A phenylalanine set in a helix, with acidic, basic and hydrophobic residues nearby, is the landmark of this site on the antibiotic biosynthesis monooxygenase from Pseudoroseomonas. The binder is a nanobody, numbered sequentially along its chain. Every structure and binding effect here is computed, with nothing measured.

Target sequence: MLHVIAEFTARPGQEEALRQALEEVLAPTRAEDGCHEYTLLGDAARPGHLILRETWRDDAALDAHFGQPHMKRLIARFDALLAAPPAIHRLRELG

Starting nanobody: QVQLQESGGGLVQAGGSLRLSCAASGTRFLFNAMGWYRQAPGKERELVASIRNNGNTNYADSVKGRFTISRDNAKNTVYLQMNSLKPEDTAVYYCAVGFAFGRFRPENALYWGQGTQVTVSS

The starting design is the first running best, although the model cannot place it reliably on the target.

## Candidate 1: positions 29 and 102

With Phe29Leu and Gly102Ala, predicted binding comes out far stronger than for the starting design. The nanobody now has a defined pose, with Ala102 in CDR3 against the target's Phe66, while Leu29 in CDR1 makes no consistent contact. Alanine adds a methyl group and restricts the backbone, which may help settle the loop, but the two replacements cannot be judged separately. Both carry forward.

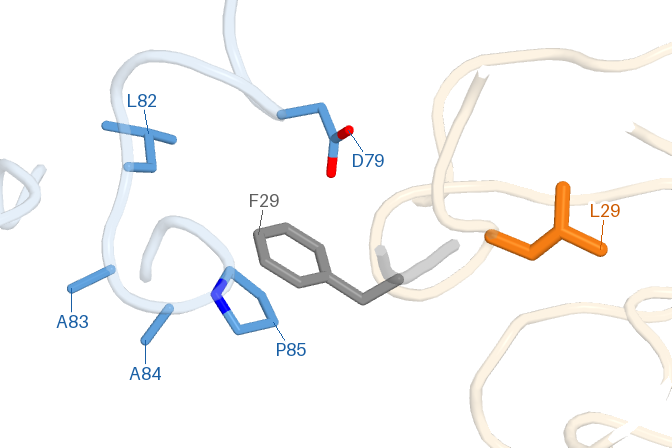
Phe29Leu near the target's Asp79, Leu82 and Pro85, with the old side chain gray, the new one orange and target residues blue. In every panel, a dashed line is a polar contact in that particular model; the text follows the consensus of the predictions, so the two can differ.

## Candidate 2: position 110

Our model suggests that Leu110Ala greatly hinders recognition of the target. Leu110 in CDR3 rests against the target's Lys72 and Ile75, which alanine only grazes. The pose shifts: the binder's Phe31 leaves the target's Phe78 and Asp79, while Thr27, Arg28 and Leu29 make new contacts there. Leucine's nonpolar reach probably helps hold the nanobody in position, and it stays.

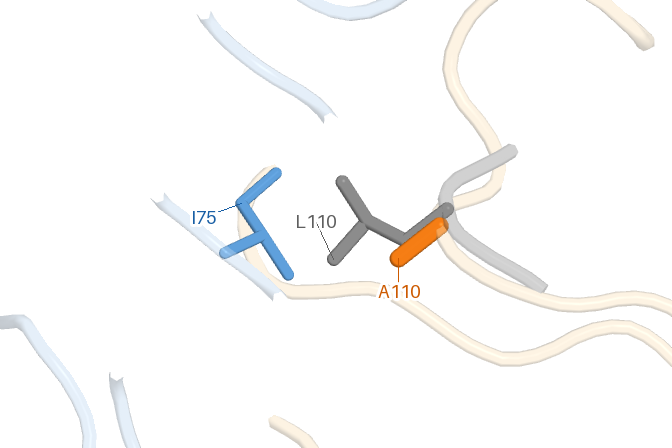
Leu110Ala beside the target's Ile75, with the old binder laid onto the new pose.

## Candidate 3: positions 30 and 111

The complex bearing Leu30Ala and Tyr111Arg is likely far looser than with the running best. Leu30 in CDR1 lies against the target's Pro85, and Tyr111 in CDR3 just brushes Ala76. The variant cannot be placed reliably. Lost nonpolar surface or the added charge could be responsible, and neither replacement is kept.

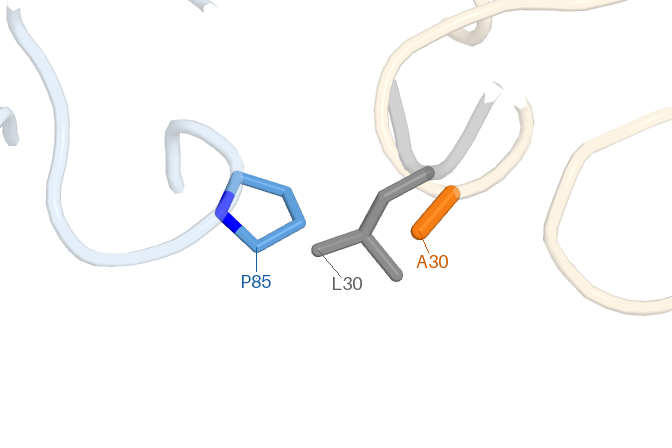
Leu30Ala next to the target's Pro85.

## Candidate 4: positions 108 and 110

With Asn108Asp and Leu110Phe, computed binding is far weaker than for the running best. Asn108 in CDR3 hydrogen bonds to the target's Asp63 and the backbone of Gly67. Aspartate lacks the amide donor and would put a negative charge beside another, while phenylalanine may fit poorly against Lys72 and Ile75. Either could explain why no dependable pose emerges, and both are dropped.

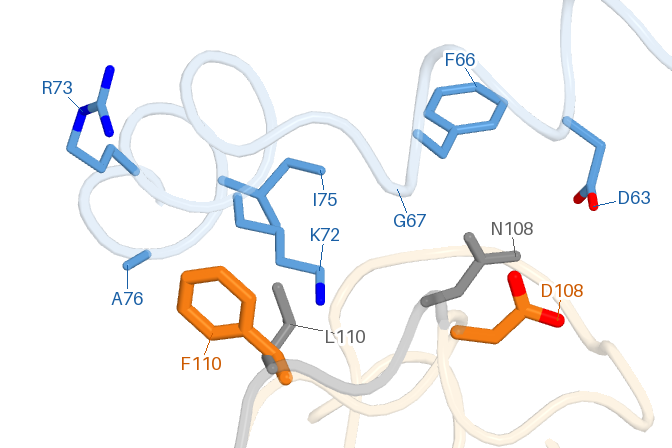
Asn108Asp and Leu110Phe laid onto the earlier pose, near the target's Asp63, Gly67, Lys72 and Ile75.

## Candidate 5: positions 31 and 111

Our model suggests that Phe31Tyr with Tyr111Val severely hinders recognition. Phe31 in CDR1 nestles among the target's Phe78, Asp79, Ala84 and Pro85, a mostly nonpolar setting that may have no room or partner for a hydroxyl. Tyr111 has little contact but could support its own loop, so the cause of the now uncertain pose stays open. The running best stands.

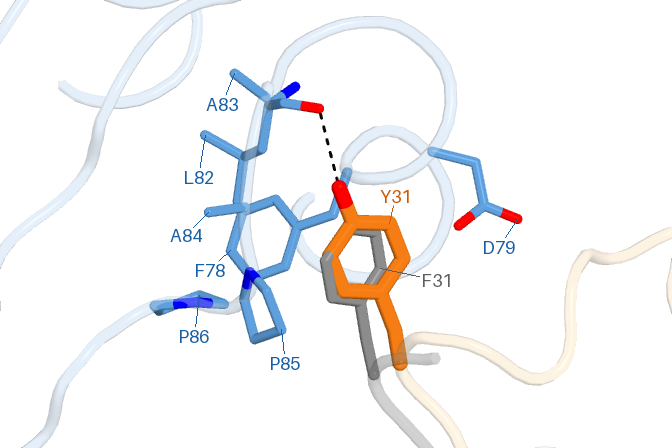
Phe31Tyr among the target's Phe78, Asp79, Ala84 and Pro85.

## Candidate 6: position 103

The complex bearing Arg103Ser is likely far tighter than with the running best. Arg103 in CDR3 leans on the target's Asp63 and hydrogen bonds to it through the backbone, without forming a salt bridge. Serine keeps that bond and adds one from its side chain, so a short hydroxyl seems better placed than a long cation.

Elsewhere, the binder's Phe101 gains contact with the target's Phe66, and the Arg28 backbone bonds to Asp79. This becomes the running best.

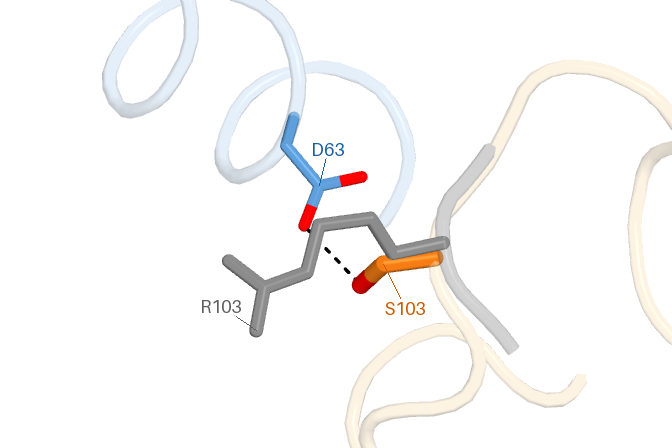
Arg103Ser at the target's Asp63.

## Candidate 7: positions 29 and 105

With Leu29Pro and Arg105Phe, predicted binding falls far below the running best. Leu29 only skims the target's Asp79, but Arg105 in CDR3 forms a salt bridge with Asp63 that phenylalanine cannot make. Proline could also distort CDR1, so either change might account for the model's failure to settle on a pose. Neither carries forward.

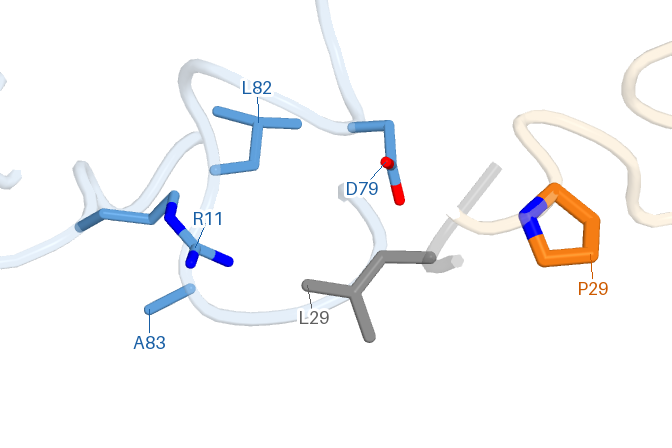
Leu29Pro laid onto the earlier pose, near the target's Arg11, Asp79 and Leu82.

## Candidate 8: positions 32 and 98

Our model suggests that Asn32Tyr with Gly98Val enhances recognition. Asn32 in CDR1 has no lasting contact, and tyrosine reaches the target's Ile75 and Ala76 only lightly. Position 98 in CDR3 has no persistent contact before or after, while the binder's Phe31 picks up the target's Leu82. These modest changes hardly explain the gain, which may come from better support of the loops. Both replacements join the running best.

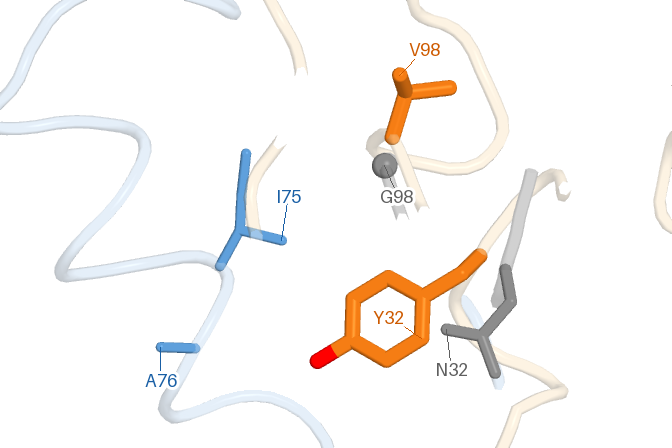
Asn32Tyr and Gly98Val with the target's Ile75 and Ala76.

## Candidate 9: positions 31 and 99

The complex bearing Phe31Tyr and Phe99Gly is likely much looser than with the running best. Phe99 in CDR3 sits among the target's Phe66, Ile75, Phe78, Pro86 and Ile88. Glycine removes the whole ring from this hydrophobic cluster, while tyrosine adds polarity next door. The pose becomes unreliable, though the share of each replacement is unknown. Both phenylalanines stay.

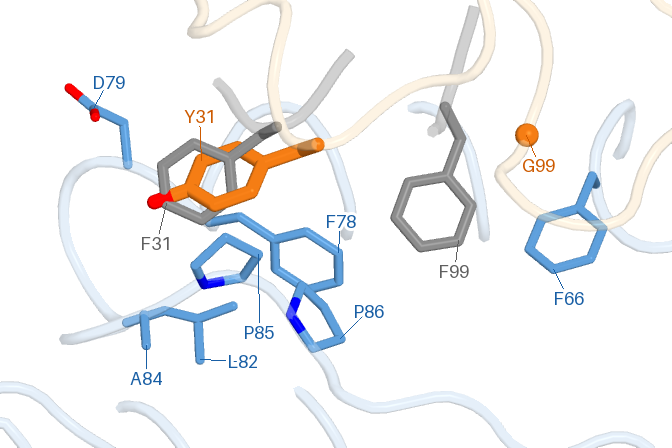
Phe31Tyr and Phe99Gly near the target's Phe66, Phe78, Pro85 and Pro86.

## Candidate 10: position 28

With Arg28Ala, predicted binding comes out about equal to the running best. Arg28 in CDR1 lies against the target's Asp79 and forms a salt bridge with it, but also sits near the like-charged Arg11. Alanine keeps only the backbone bond to Asp79, and the binder's Phe101 gains contact with Pro86. Attraction and repulsion may roughly cancel here. Arg28 is retained.

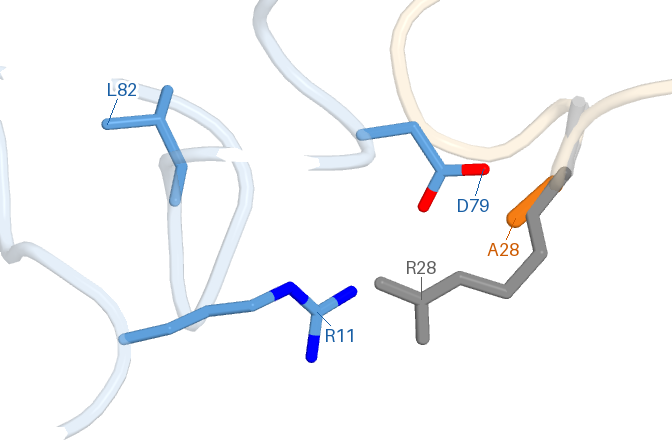
Arg28Ala near the target's Arg11, Asp79 and Leu82.

## Candidate 11: position 110

Our model suggests that Leu110Trp hinders recognition. Tryptophan keeps leucine's contacts with the target's Lys72 and Ile75 and extends to Phe66 and Gly67. The binder's Tyr32 and Tyr111 gain contacts too, but Thr27 loses its hydrogen bond to Asp79, the Glu107 backbone loses its bond to Lys72, and Phe31 leaves Ala84. The large ring apparently wins surface at the expense of the surrounding fit, so leucine stays.

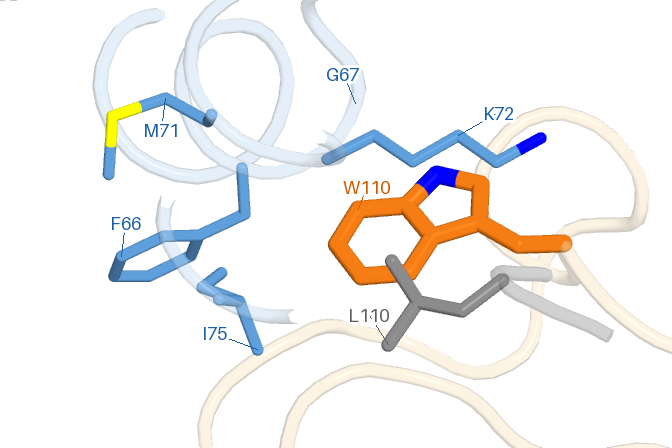
Leu110Trp against the target's Phe66, Gly67, Lys72 and Ile75.

## Candidate 12: positions 30 and 103

The complex bearing Leu30Tyr and Ser103Thr is likely no different in strength from the running best. Tyrosine covers the target's Pro85 as leucine does, and threonine preserves serine's hydrogen bonds to Asp63 while adding some packing. The binder's Tyr32 also settles against Ile75 and bonds to the backbone of Ile75 and Ala76, without net benefit. Both replacements look tolerated, but neither is adopted.

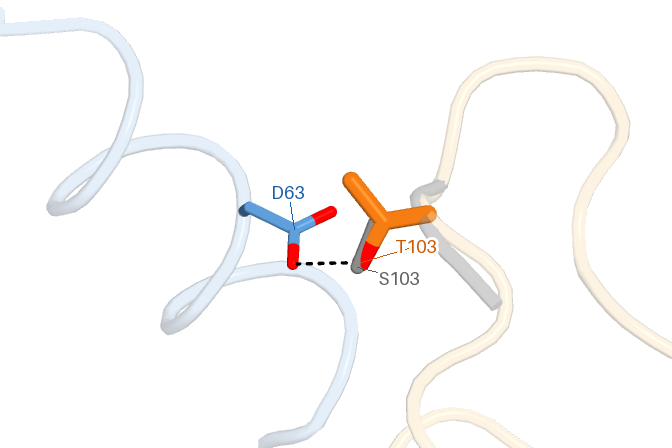
Ser103Thr at the target's Asp63.

## Candidate 13: position 31

With Phe31Glu, computed binding is far weaker than for the running best. The model no longer finds a trustworthy pose. Glutamate would put a charge where the ring meets the target's Phe78, Leu82, Ala84 and Pro85, right beside the acidic Asp79. As a lone replacement, it is direct evidence that this position matters, probably as a hydrophobic anchor. Phe31 stays.

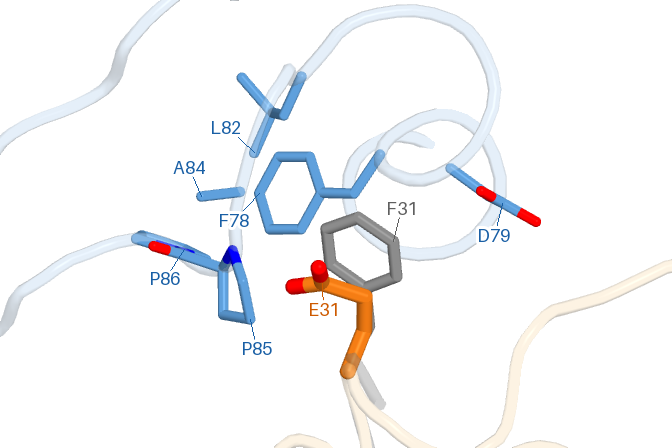
Phe31Glu laid onto the earlier pose, among the target's Phe78, Asp79, Leu82 and Pro85.

## Candidate 14: positions 101 and 108

Our model suggests that Phe101Leu with Asn108Ile hinders recognition. In CDR3, Leu101 keeps the contact with the target's Ile88 and the backbone bond to Arg90, but loses Phe66. Ile108 touches Asp63 without asparagine's hydrogen bonds to Asp63 and Gly67, and the binder's Thr27 lets go of Asp79. Aromatic and polar losses may both contribute, and the pair is discarded.

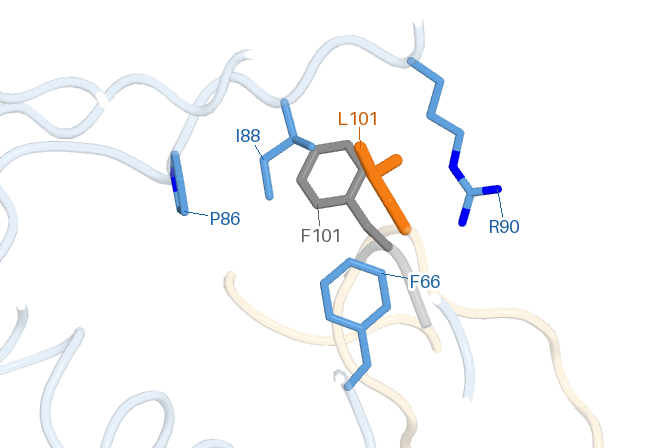
Phe101Leu near the target's Phe66, Pro86, Ile88 and Arg90.

## Candidate 15: positions 32 and 108

The complex bearing Tyr32Asn and Asn108Leu is likely looser than with the running best. Leu108, like isoleucine, trades hydrogen bonds for simple contact with the target's Asp63, while the restored Asn32 only grazes Ile75. The binder's Leu30 loses Pro85 and Phe101 gains Pro86. This fits a preference for the amide at 108, although removing Tyr32 may also cost something. Neither change is kept.

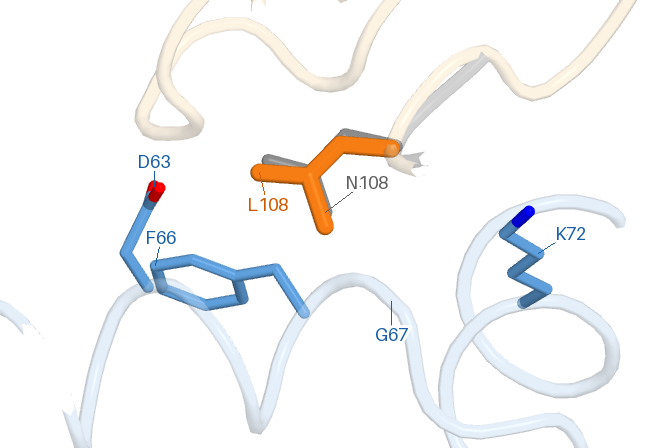
Asn108Leu near the target's Asp63, Phe66, Gly67 and Lys72.

## Candidate 16: positions 103 and 110

With Ser103Phe and Leu110Phe, predicted binding comes out far weaker than for the running best. Phe103 touches the target's Asp63 and keeps the backbone bond, but lacks serine's hydroxyl bond. Phe110 meets Lys72 and Ile75 as leucine does. The binder also loses the bonds from Thr27 to Asp79 and from Asn108 to Gly67, suggesting that one or both rings disturb the fit. The running best is unchanged.

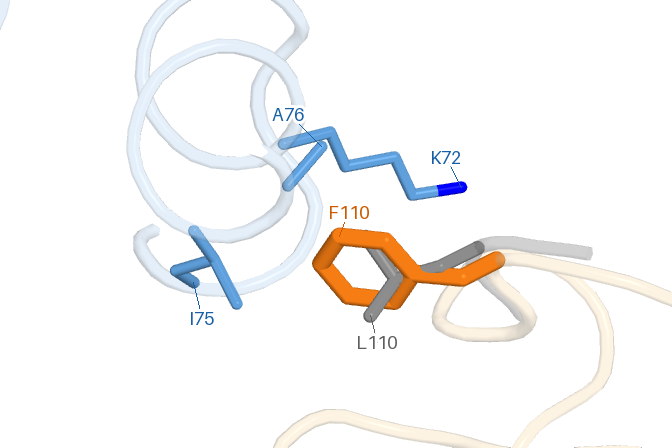
Leu110Phe beside the target's Lys72, Ile75 and Ala76.

## Candidate 17: position 30

Our model suggests that Leu30Ile leaves recognition essentially unchanged. Isoleucine lies against the target's Pro85 just as leucine does. Together with the tyrosine result, this suggests that the exact shape of the side chain matters little here. Leu30 remains.

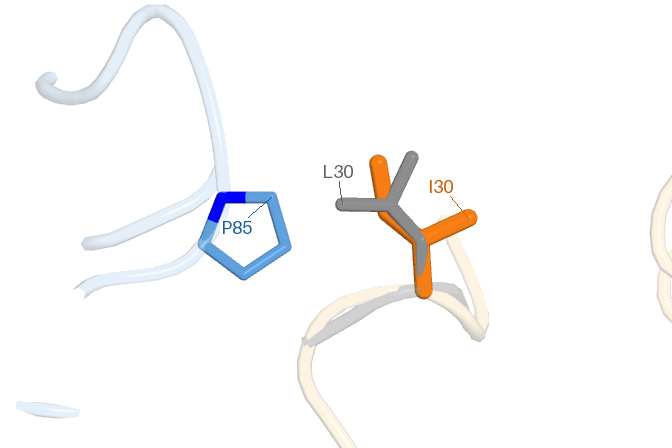
Leu30Ile against the target's Pro85.

## What this target wants

The best design overall is candidate 8, carrying Phe29Leu, Asn32Tyr, Gly98Val, Gly102Ala and Arg103Ser. It has a confidently modelled interface and is predicted to bind far better than the start.

Final nanobody: QVQLQESGGGLVQAGGSLRLSCAASGTRLLFYAMGWYRQAPGKERELVASIRNNGNTNYADSVKGRFTISRDNAKNTVYLQMNSLKPEDTAVYYCAVVFAFASFRPENALYWGQGTQVTVSS

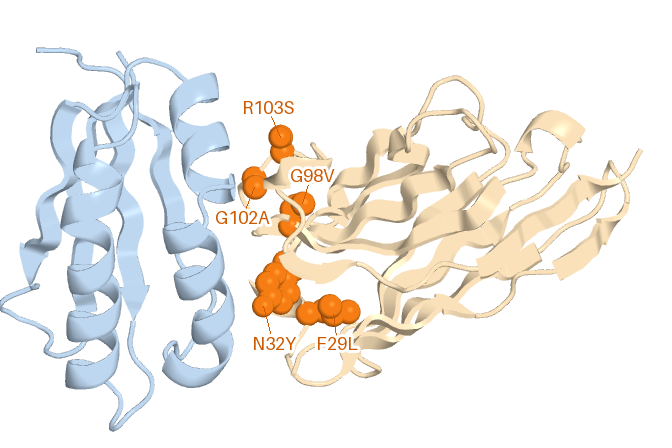
The final complex, with the target pale blue, the binder pale orange and side chains that differ from the start as orange spheres.

The predictions favor a hydrophobic core of binder residues Phe31, Phe99, Phe101 and Ala102, covering the target's Phe66, Ile75, Phe78 and the stretch from Leu82 to Ile88. Of these, only Phe31 is tested alone. At 110 they favor leucine against Lys72 and Ile75, with both smaller and bulkier side chains faring worse.

Around the target's Asp63 they favor hydrogen-bond donors: serine or probably threonine at 103, and, on evidence from paired replacements, arginine at 105 and asparagine at 108. The binder's Thr27 bond to Asp79 and the backbone bonds of Glu107 and Ala109 to Lys72 also look worth preserving. Position 28 tolerates alanine, and position 30 accepts several sizeable side chains.

By these predictions, the things to avoid are a negative charge at 31, probably tyrosine there too, stripping rings from the core, acidic or greasy residues in place of the donors at Asp63, and bulk that adds contact while disturbing its neighbors.